Nanobody variants against a putative pterin-4-alpha-carbinolamine dehydratase

A helical surface that mixes acidic side chains with alanines and leucines poses an awkward chemical problem: carboxylates are costly to bury without polar partners, while nonpolar groups gain from being shielded from water. Such a site, on a putative pterin-4-alpha-carbinolamine dehydratase from Actinomycetes, was the target of a 122-residue nanobody (VHH). All structures and binding changes described here were computed, not measured.

Target sequence: MGDSTETDTISAEEFSATADVSEWHPADGTATAVFRTGSFARGVDFVDLIGELADAADHHPDVDLRYPSVTVRLSSHDIGGLSRRDAALARAISDAARSLGVEAETDEG

Starting nanobody: EVQLVESGGGLVQAGGSLRLFCAASGFTSSILYFAWLRQAPGKRREWVAMITSRGRIYYADSVKDRFTISRDNAKNTVSLQMNSLKPEDTAIYFCAALRLVIGDYPILEFHWGQGTQVTVSS

Folding the sequences together gives this model.
Amino acid sequence: MGDSTETDTISAEEFSATADVSEWHPADGTATAVFRTGSFARGVDFVDLIGELADAADHHPDVDLRYPSVTVRLSSHDIGGLSRRDAALARAISDAARSLGVEAETDEG
Amino acid sequence: EVQLVESGGGLVQAGGSLRLFCAASGFTSSILYFAWLRQAPGKRREWVAMITSRGRIYYADSVKDRFTISRDNAKNTVSLQMNSLKPEDTAIYFCAALRLVIGDYPILEFHWGQGTQVTVSS
Repeated sequence: MGDSTETDTISAEEFSATADVSEWHPADGTATAVFRTGSFARGVDFVDLIGELADAADHHPDVDLRYPSVTVRLSSHDIGGLSRRDAALARAISDAARSLGVEAETDEG
Repeated sequence: EVQLVESGGGLVQAGGSLRLFCAASGFTSSILYFAWLRQAPGKRREWVAMITSRGRIYYADSVKDRFTISRDNAKNTVSLQMNSLKPEDTAIYFCAALRLVIGDYPILEFHWGQGTQVTVSS
């Protein structure tokens, strides 16, 4: 019975409950959100903010910057899945997006 | 234990100015950013301004060039100077902070205060 750590993997259900933000979609060990930044310049600003948050948390997402949007993917590569660090950073990124007036895409089609 | 307390709200005529202050107490760790948000009657809460620990500043388009955010890291305070006020700026203004808490791993916590009323008469 090894020592259980806070960096153990969490389920998609645990991730959703912990992050408590609906724009993040956990699947296959990765959580993904798309932010509608509306212009490349706004996207660059948002990516800069994500970078500050990631460095502060010592936890870094994959980020795709496109003309209309920024896609952010979180995973804990060292454990091969999602962790509470992913959920915490997901919430922080969502809160930062709201503070910049950046809307996130939802599942609603 | 952690508190954000806003002050400086009030009644002002259109074209006037106000300065809001937010004092943060009970924080024993780094505050990654401060933000101001506002909520007008019958409207959704909207962001106004943000300032990060590195000093990067972001404004909503509706207040750009009229509002100025600043922070004093030594005192854990942030202010919002609001110039050329318009009736549509009438709202409850909230201070918010994102902080880093270090335990077994870093945890990011979002906090905000109770708000201060700003009323701009025509």

Numbering ran sequentially along each chain and followed no antibody scheme. Each trial was made on the working design, meaning the best variant up to that point, and was compared with it.

Trial 1 combined Arg54Asn in CDR2 with Pro106Ala in CDR3, and the prediction, in short, was worse binding. The binder's Arg54 had rested against target Glu52 and formed a salt bridge with Asp55, while its Pro106 had touched target Ala57. The variant could not be placed reliably on the target. Losing the charge or the stiffness of proline could have been responsible, but the two were not separated.

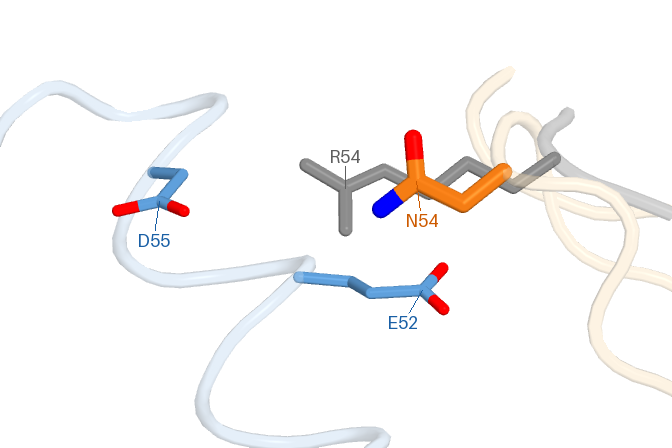
Arg54Asn beside target Glu52 and Asp55, with the old side chain in gray, the new one in orange and target residues in blue. Each close-up shows one of several predicted models, with close polar atoms joined by dashes; a bond that most other predictions lack is treated as absent in the text.

Trial 2 made Leu108Phe in CDR3, and its predicted effect on binding was favorable. Leucine had reached only Ala92 of the target, whereas phenylalanine also met Ala57, Ala88 and Leu89. Alanines leave room on a helix face, and the broad ring probably covered this nonpolar patch more completely. The mutation became part of the working design.

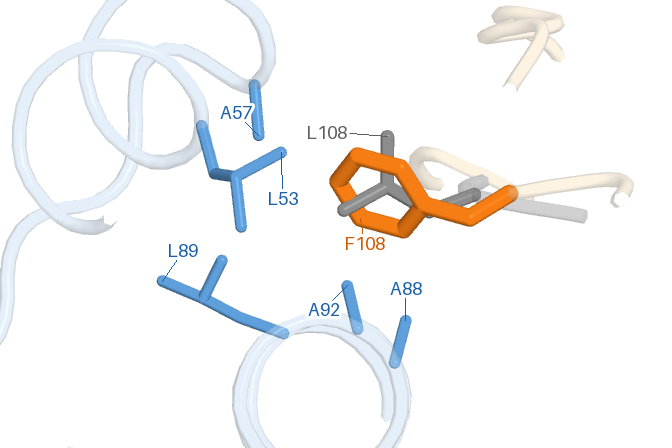
Leu108Phe with target Leu53, Ala57, Ala88, Leu89 and Ala92.

Trial 3, Tyr58Trp in CDR2, was modelled as a loss for binding. Tyrosine had lain against target Asp45 and Leu100. Tryptophan stayed on Asp45 and added a hydrogen bond to it, but exchanged the target's Leu100 for Leu49. The bulkier ring may have fitted less well, and an exposed hydrogen bond often gains little because it replaces one made with water.

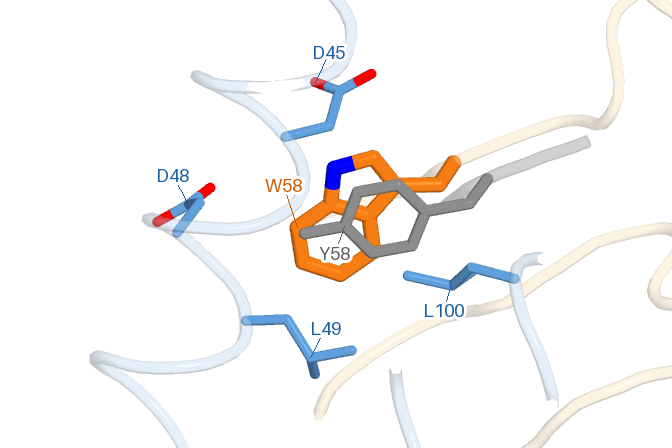
Tyr58Trp with target Asp45, Asp48, Leu49 and Leu100.

With Asp104Glu and Tyr105Arg, both in CDR3, the binder of trial 4 was predicted to hold the target less firmly. Asp104 had only grazed target Glu6, and Tyr105 had leaned on target Arg84. Neither replacement kept a stable contact. An aromatic ring can lie comfortably along an arginine, whereas a second arginine may be repelled, although the longer acid at 104 could also have contributed.

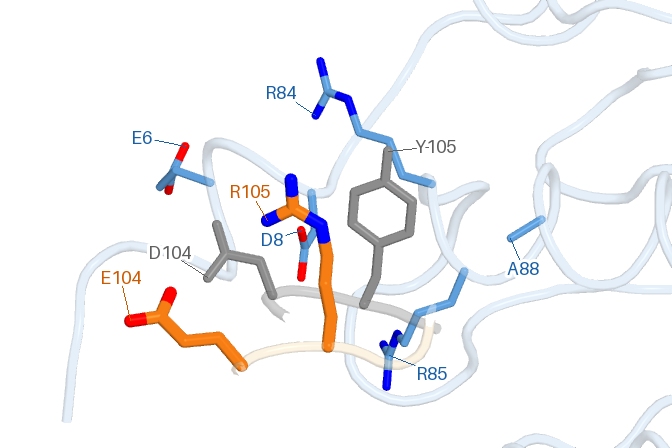
Tyr105Arg and Asp104Glu near target Glu6, Asp8, Arg84 and Arg85.

In trial 5, the Phe108Ile variant's predicted engagement with the target faded. Isoleucine retained target Ala92 but gave up Ala57, Ala88 and Leu89. Elsewhere, binder Tyr105 left target Arg84, and binder Ser53 gained a hydrogen bond to target Glu52. Since isoleucine reached no further than leucine had, this position appeared to need breadth as well as a nonpolar character.

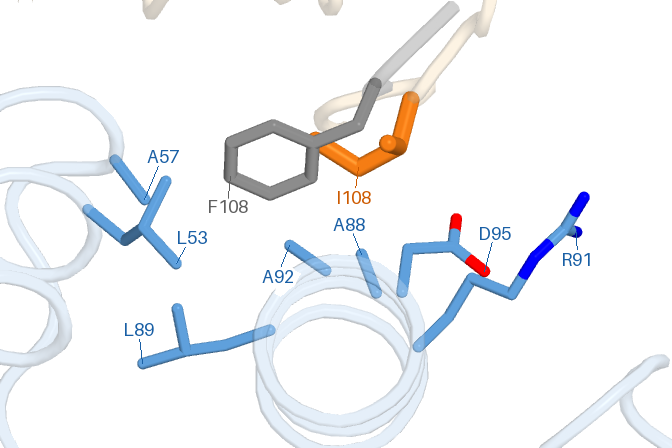
Phe108Ile with target Ala57, Ala88, Leu89, Ala92 and their neighbors.

Trial 6 made Arg54Gly in CDR2, and the short version was little or no predicted change in binding. In the working design, the arginine lay against target Glu52 and formed salt bridges with both Glu52 and Asp55. Glycine merely brushed Glu52. The ion pairs may have repaid little more than the cost of desolvating and ordering a long side chain. Arg54 was retained.

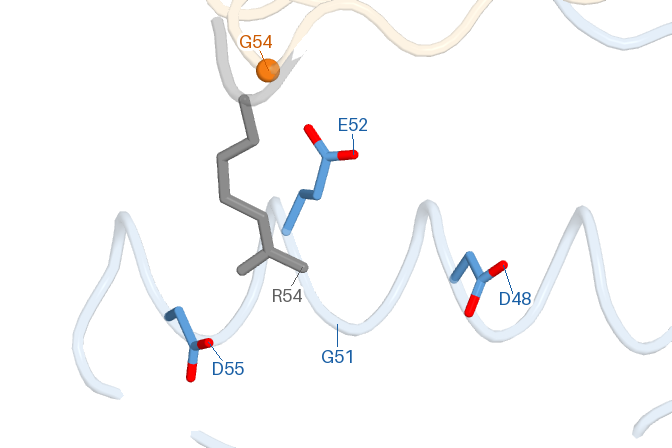
Arg54Gly with target Asp48, Gly51, Glu52 and Asp55.

Trial 7 made Tyr105Phe in CDR3, and its computed effect on binding was essentially null. Phenylalanine sat against target Arg84 as tyrosine had, suggesting that the ring supplied the contact and the hydroxyl was dispensable. The working design kept Tyr105.

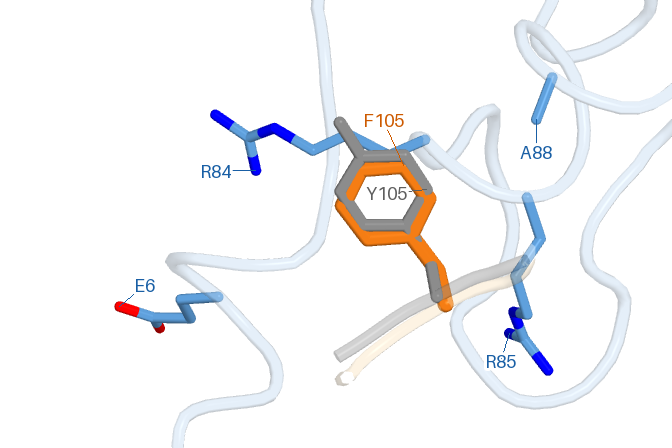
Tyr105Phe with target Glu6, Arg84, Arg85 and Ala88.

Trial 8 paired Tyr33His in CDR1 with Phe108Val in CDR3, and was modelled as a large loss for binding. Tyr33 had made only glancing contact with target Leu49, Ala96 and Ser99, while Phe108 had covered the alanine-rich patch. No dependable arrangement of the complex emerged. Valine probably lacked reach, as isoleucine had, but the share owed to the more polar ring at 33 remained unknown.

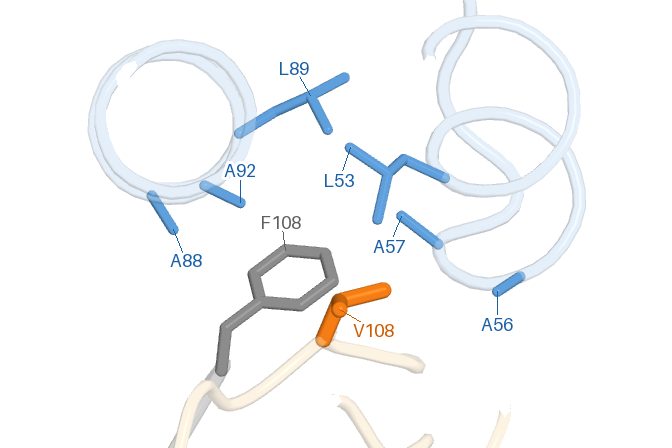
Phe108Val with target Leu53, Ala56, Ala57, Ala88, Leu89 and Ala92.

With Tyr58Arg and Phe108Pro, the binder of trial 9 was predicted to hold the target far less firmly. These mutations removed both the ring lying on target Asp45 and Leu100 and the ring spanning Ala57, Ala88, Leu89 and Ala92. The binder's placement was too uncertain to show whether arginine paired with Asp45. Proline may also have distorted CDR3, though neither mutation could be blamed alone.

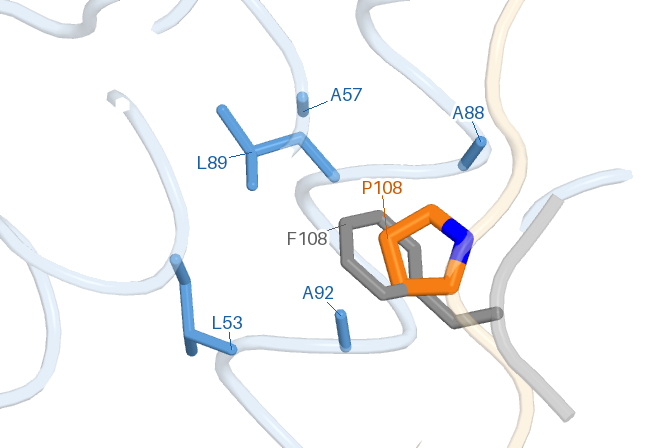
Phe108Pro with target Leu53, Ala57, Ala88, Leu89 and Ala92.

Trial 10 made Leu98Gln in CDR3, and predicted engagement with the target intensified greatly. Leucine had scarcely reached target Leu53. Glutamine settled against target Ala92 and formed a hydrogen bond to its backbone. Contacts also developed in CDR1, where Leu32 met target Leu53 and Tyr33 closed onto target Ala96 and Ser99. Alanine's small side chain leaves its backbone approachable, and an amide anchored there plausibly helped seat the neighboring loop. Gln98 joined Phe108 in the working design.

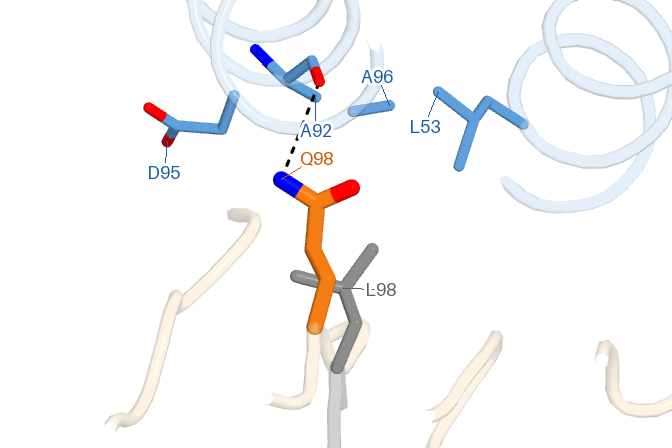
Leu98Gln with target Leu53, Ala92, Asp95 and Ala96.

For Phe108Ala in trial 11, the prediction came down to worse binding. The ring had been touching target Leu53, Ala57, Ala88, Leu89 and Ala92, while alanine met only Arg91 and Ala92. The binder's Leu100 took over from Pro106 on target Ala57, and new hydrogen bonds ran from binder Tyr33 to the backbone of target Ala96 and from binder Gln98 to target Asp95. These adjustments apparently could not make up for the uncovered nonpolar surface.

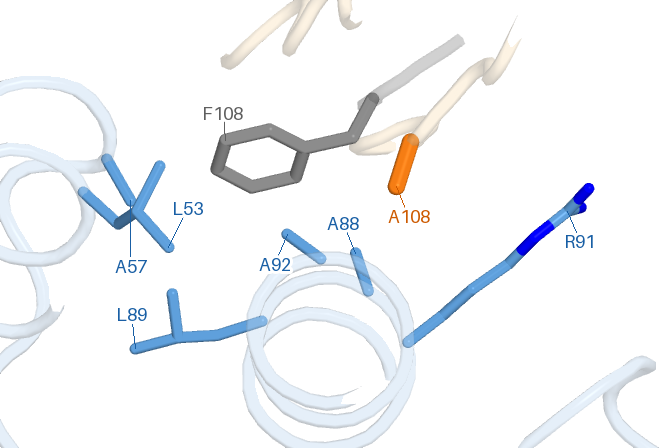
Phe108Ala with target Leu53, Ala57, Ala88, Leu89, Arg91 and Ala92.

Trial 12 combined Tyr58Phe with Gln98Leu, and the predicted effect on binding was strongly unfavorable. Phe58 preserved the contacts with target Asp45 and Leu100, but Leu98 lost the hold on target Ala92 and only skimmed Leu53 and Asp95. Binder Leu32 left target Leu53, while Tyr33 gained a hydrogen bond to target Ser99. Framework Trp47 left target Arg42 and moved its hydrogen bond from the backbone of Ser99 to that of Leu100. Given trial 10, the reversion at 98 was the likelier cause, leaving the effect of Tyr58Phe unresolved.

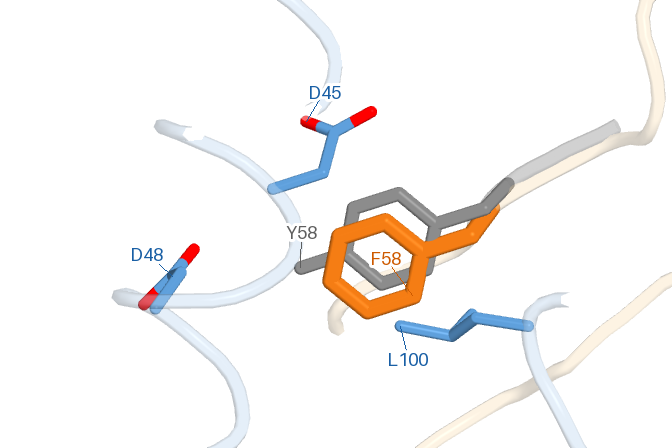
Tyr58Phe with target Asp45, Asp48 and Leu100.

Trial 13, Tyr33Phe in CDR1 with Leu100Ile in CDR3, was modelled as a gain for binding. Phe33 stayed on target Ala96 and Ser99 but no longer met Leu49, and Ile100 extended its position's contact from target Ala56 to include Ala57. Binder Arg54 traded its salt bridge with target Glu52 for a hydrogen bond from its own backbone, and binder Leu32 left target Ala56. Shedding a hydroxyl near nonpolar residues may have helped, as may the different branching of isoleucine. Neither was tested alone, and both were carried forward.

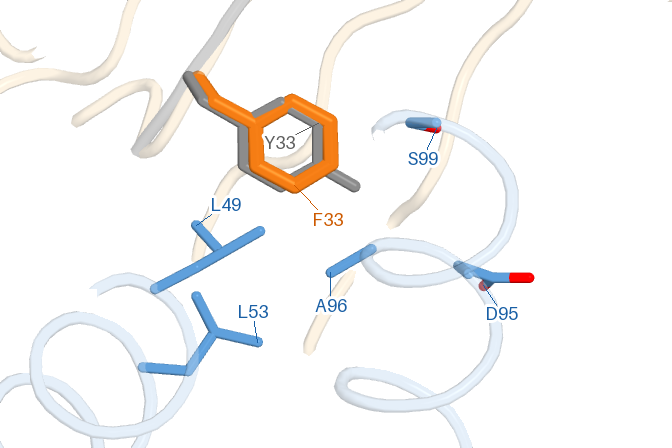
Tyr33Phe with target Leu49, Leu53, Asp95, Ala96 and Ser99.

With Met50Leu in CDR2, the binder of trial 14 was expected to hold the target about as firmly. Both side chains touched target Leu49, Ser99 and Leu100, so a nonpolar residue of similar size seemed sufficient. Binder Leu32 regained target Ala56, while the backbone hydrogen bond from Arg54 to target Glu52 disappeared. Met50 remained in the working design.

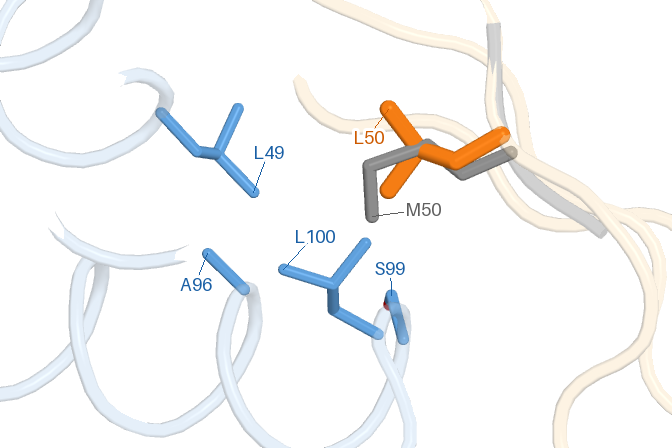
Met50Leu with target Leu49, Ala96, Ser99 and Leu100.

In trial 15, the Gln98Gly variant's predicted engagement with the target faded sharply. Glycine made no lasting contact in place of glutamine's hold on target Ala92. Binder Phe33 came away from target Ala96 and Ser99, and Trp47 lost its hydrogen bond to the Ser99 backbone. A new hydrogen bond from binder Tyr58 to target Asp48 did not compensate. As with leucine, the losses extended beyond position 98, suggesting that glutamine supported the surrounding interface.

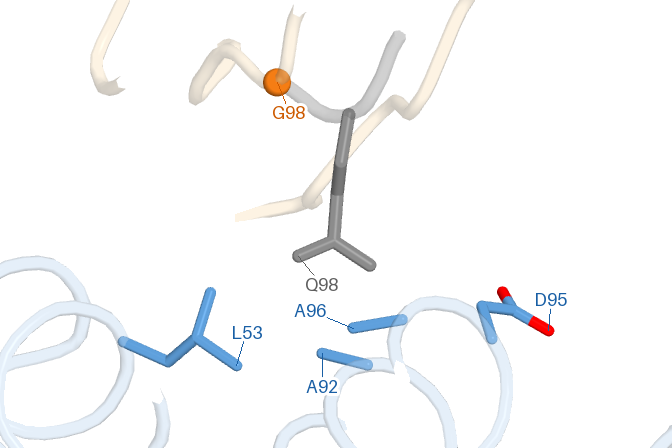
Gln98Gly with target Leu53, Ala92, Asp95 and Ala96.

Trial 16 made Arg56Lys in CDR2, and the prediction, in brief, was no appreciable change in binding. Lysine kept the salt bridge to target Asp48 without lying against that residue as arginine had. Either positive side chain appeared adequate, and Arg56 stayed.

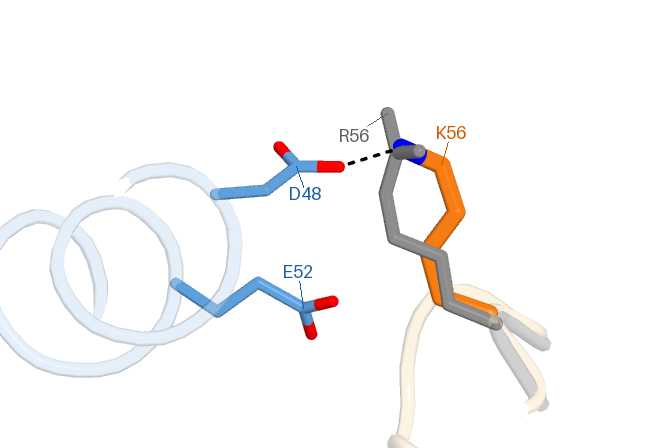
Arg56Lys with target Asp48 and Glu52.

The best design overall came from trial 13 and differed from the start by Tyr33Phe, Leu98Gln, Leu100Ile and Leu108Phe. Its predicted binding was far better than that of the starting nanobody, and its interface was modelled with confidence.

Final nanobody: EVQLVESGGGLVQAGGSLRLFCAASGFTSSILFFAWLRQAPGKRREWVAMITSRGRIYYADSVKDRFTISRDNAKNTVSLQMNSLKPEDTAIYFCAAQRIVIGDYPIFEFHWGQGTQVTVSS

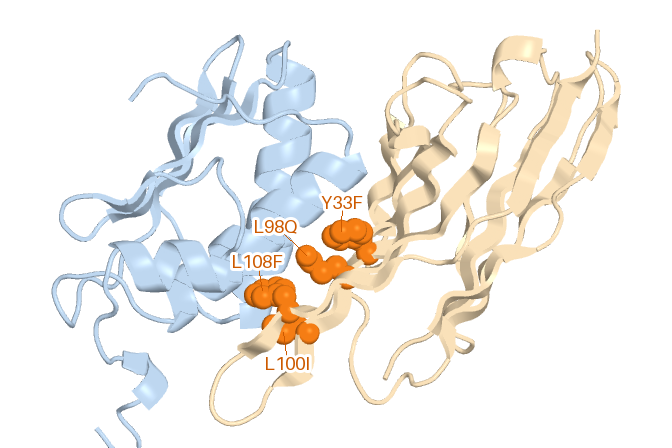
The whole final complex, with the target in pale blue, the binder in pale orange and the side chains that differ from the start as orange spheres.

The predictions most clearly favored two features of CDR3. One was glutamine at 98, whose amide could reach the backbone of target Ala92. The other was phenylalanine at 108, broad enough to cover target Ala57, Ala88, Leu89 and Ala92. They also favored Phe33 and Ile100 as a pair, placing nonpolar side chains against small residues on the target's helices. Tyrosine was preferred to tryptophan at binder position 58. Framework Trp47, around target Ser99, and Thr52 of CDR2, hydrogen-bonded to target Glu52, also belonged to the interface but were never varied.

Elsewhere on the binder, the predictions accepted tyrosine or phenylalanine at 105, methionine or leucine at 50, arginine or lysine at 56, and even glycine at 54. They argued against leucine or glycine at 98, smaller aliphatic side chains at 108, and the combination of Glu104 with Arg105 near target Arg84. Despite the site's many acidic residues, the clearest predicted gains came with covering its alanine-rich surface and offering a polar partner to its backbone.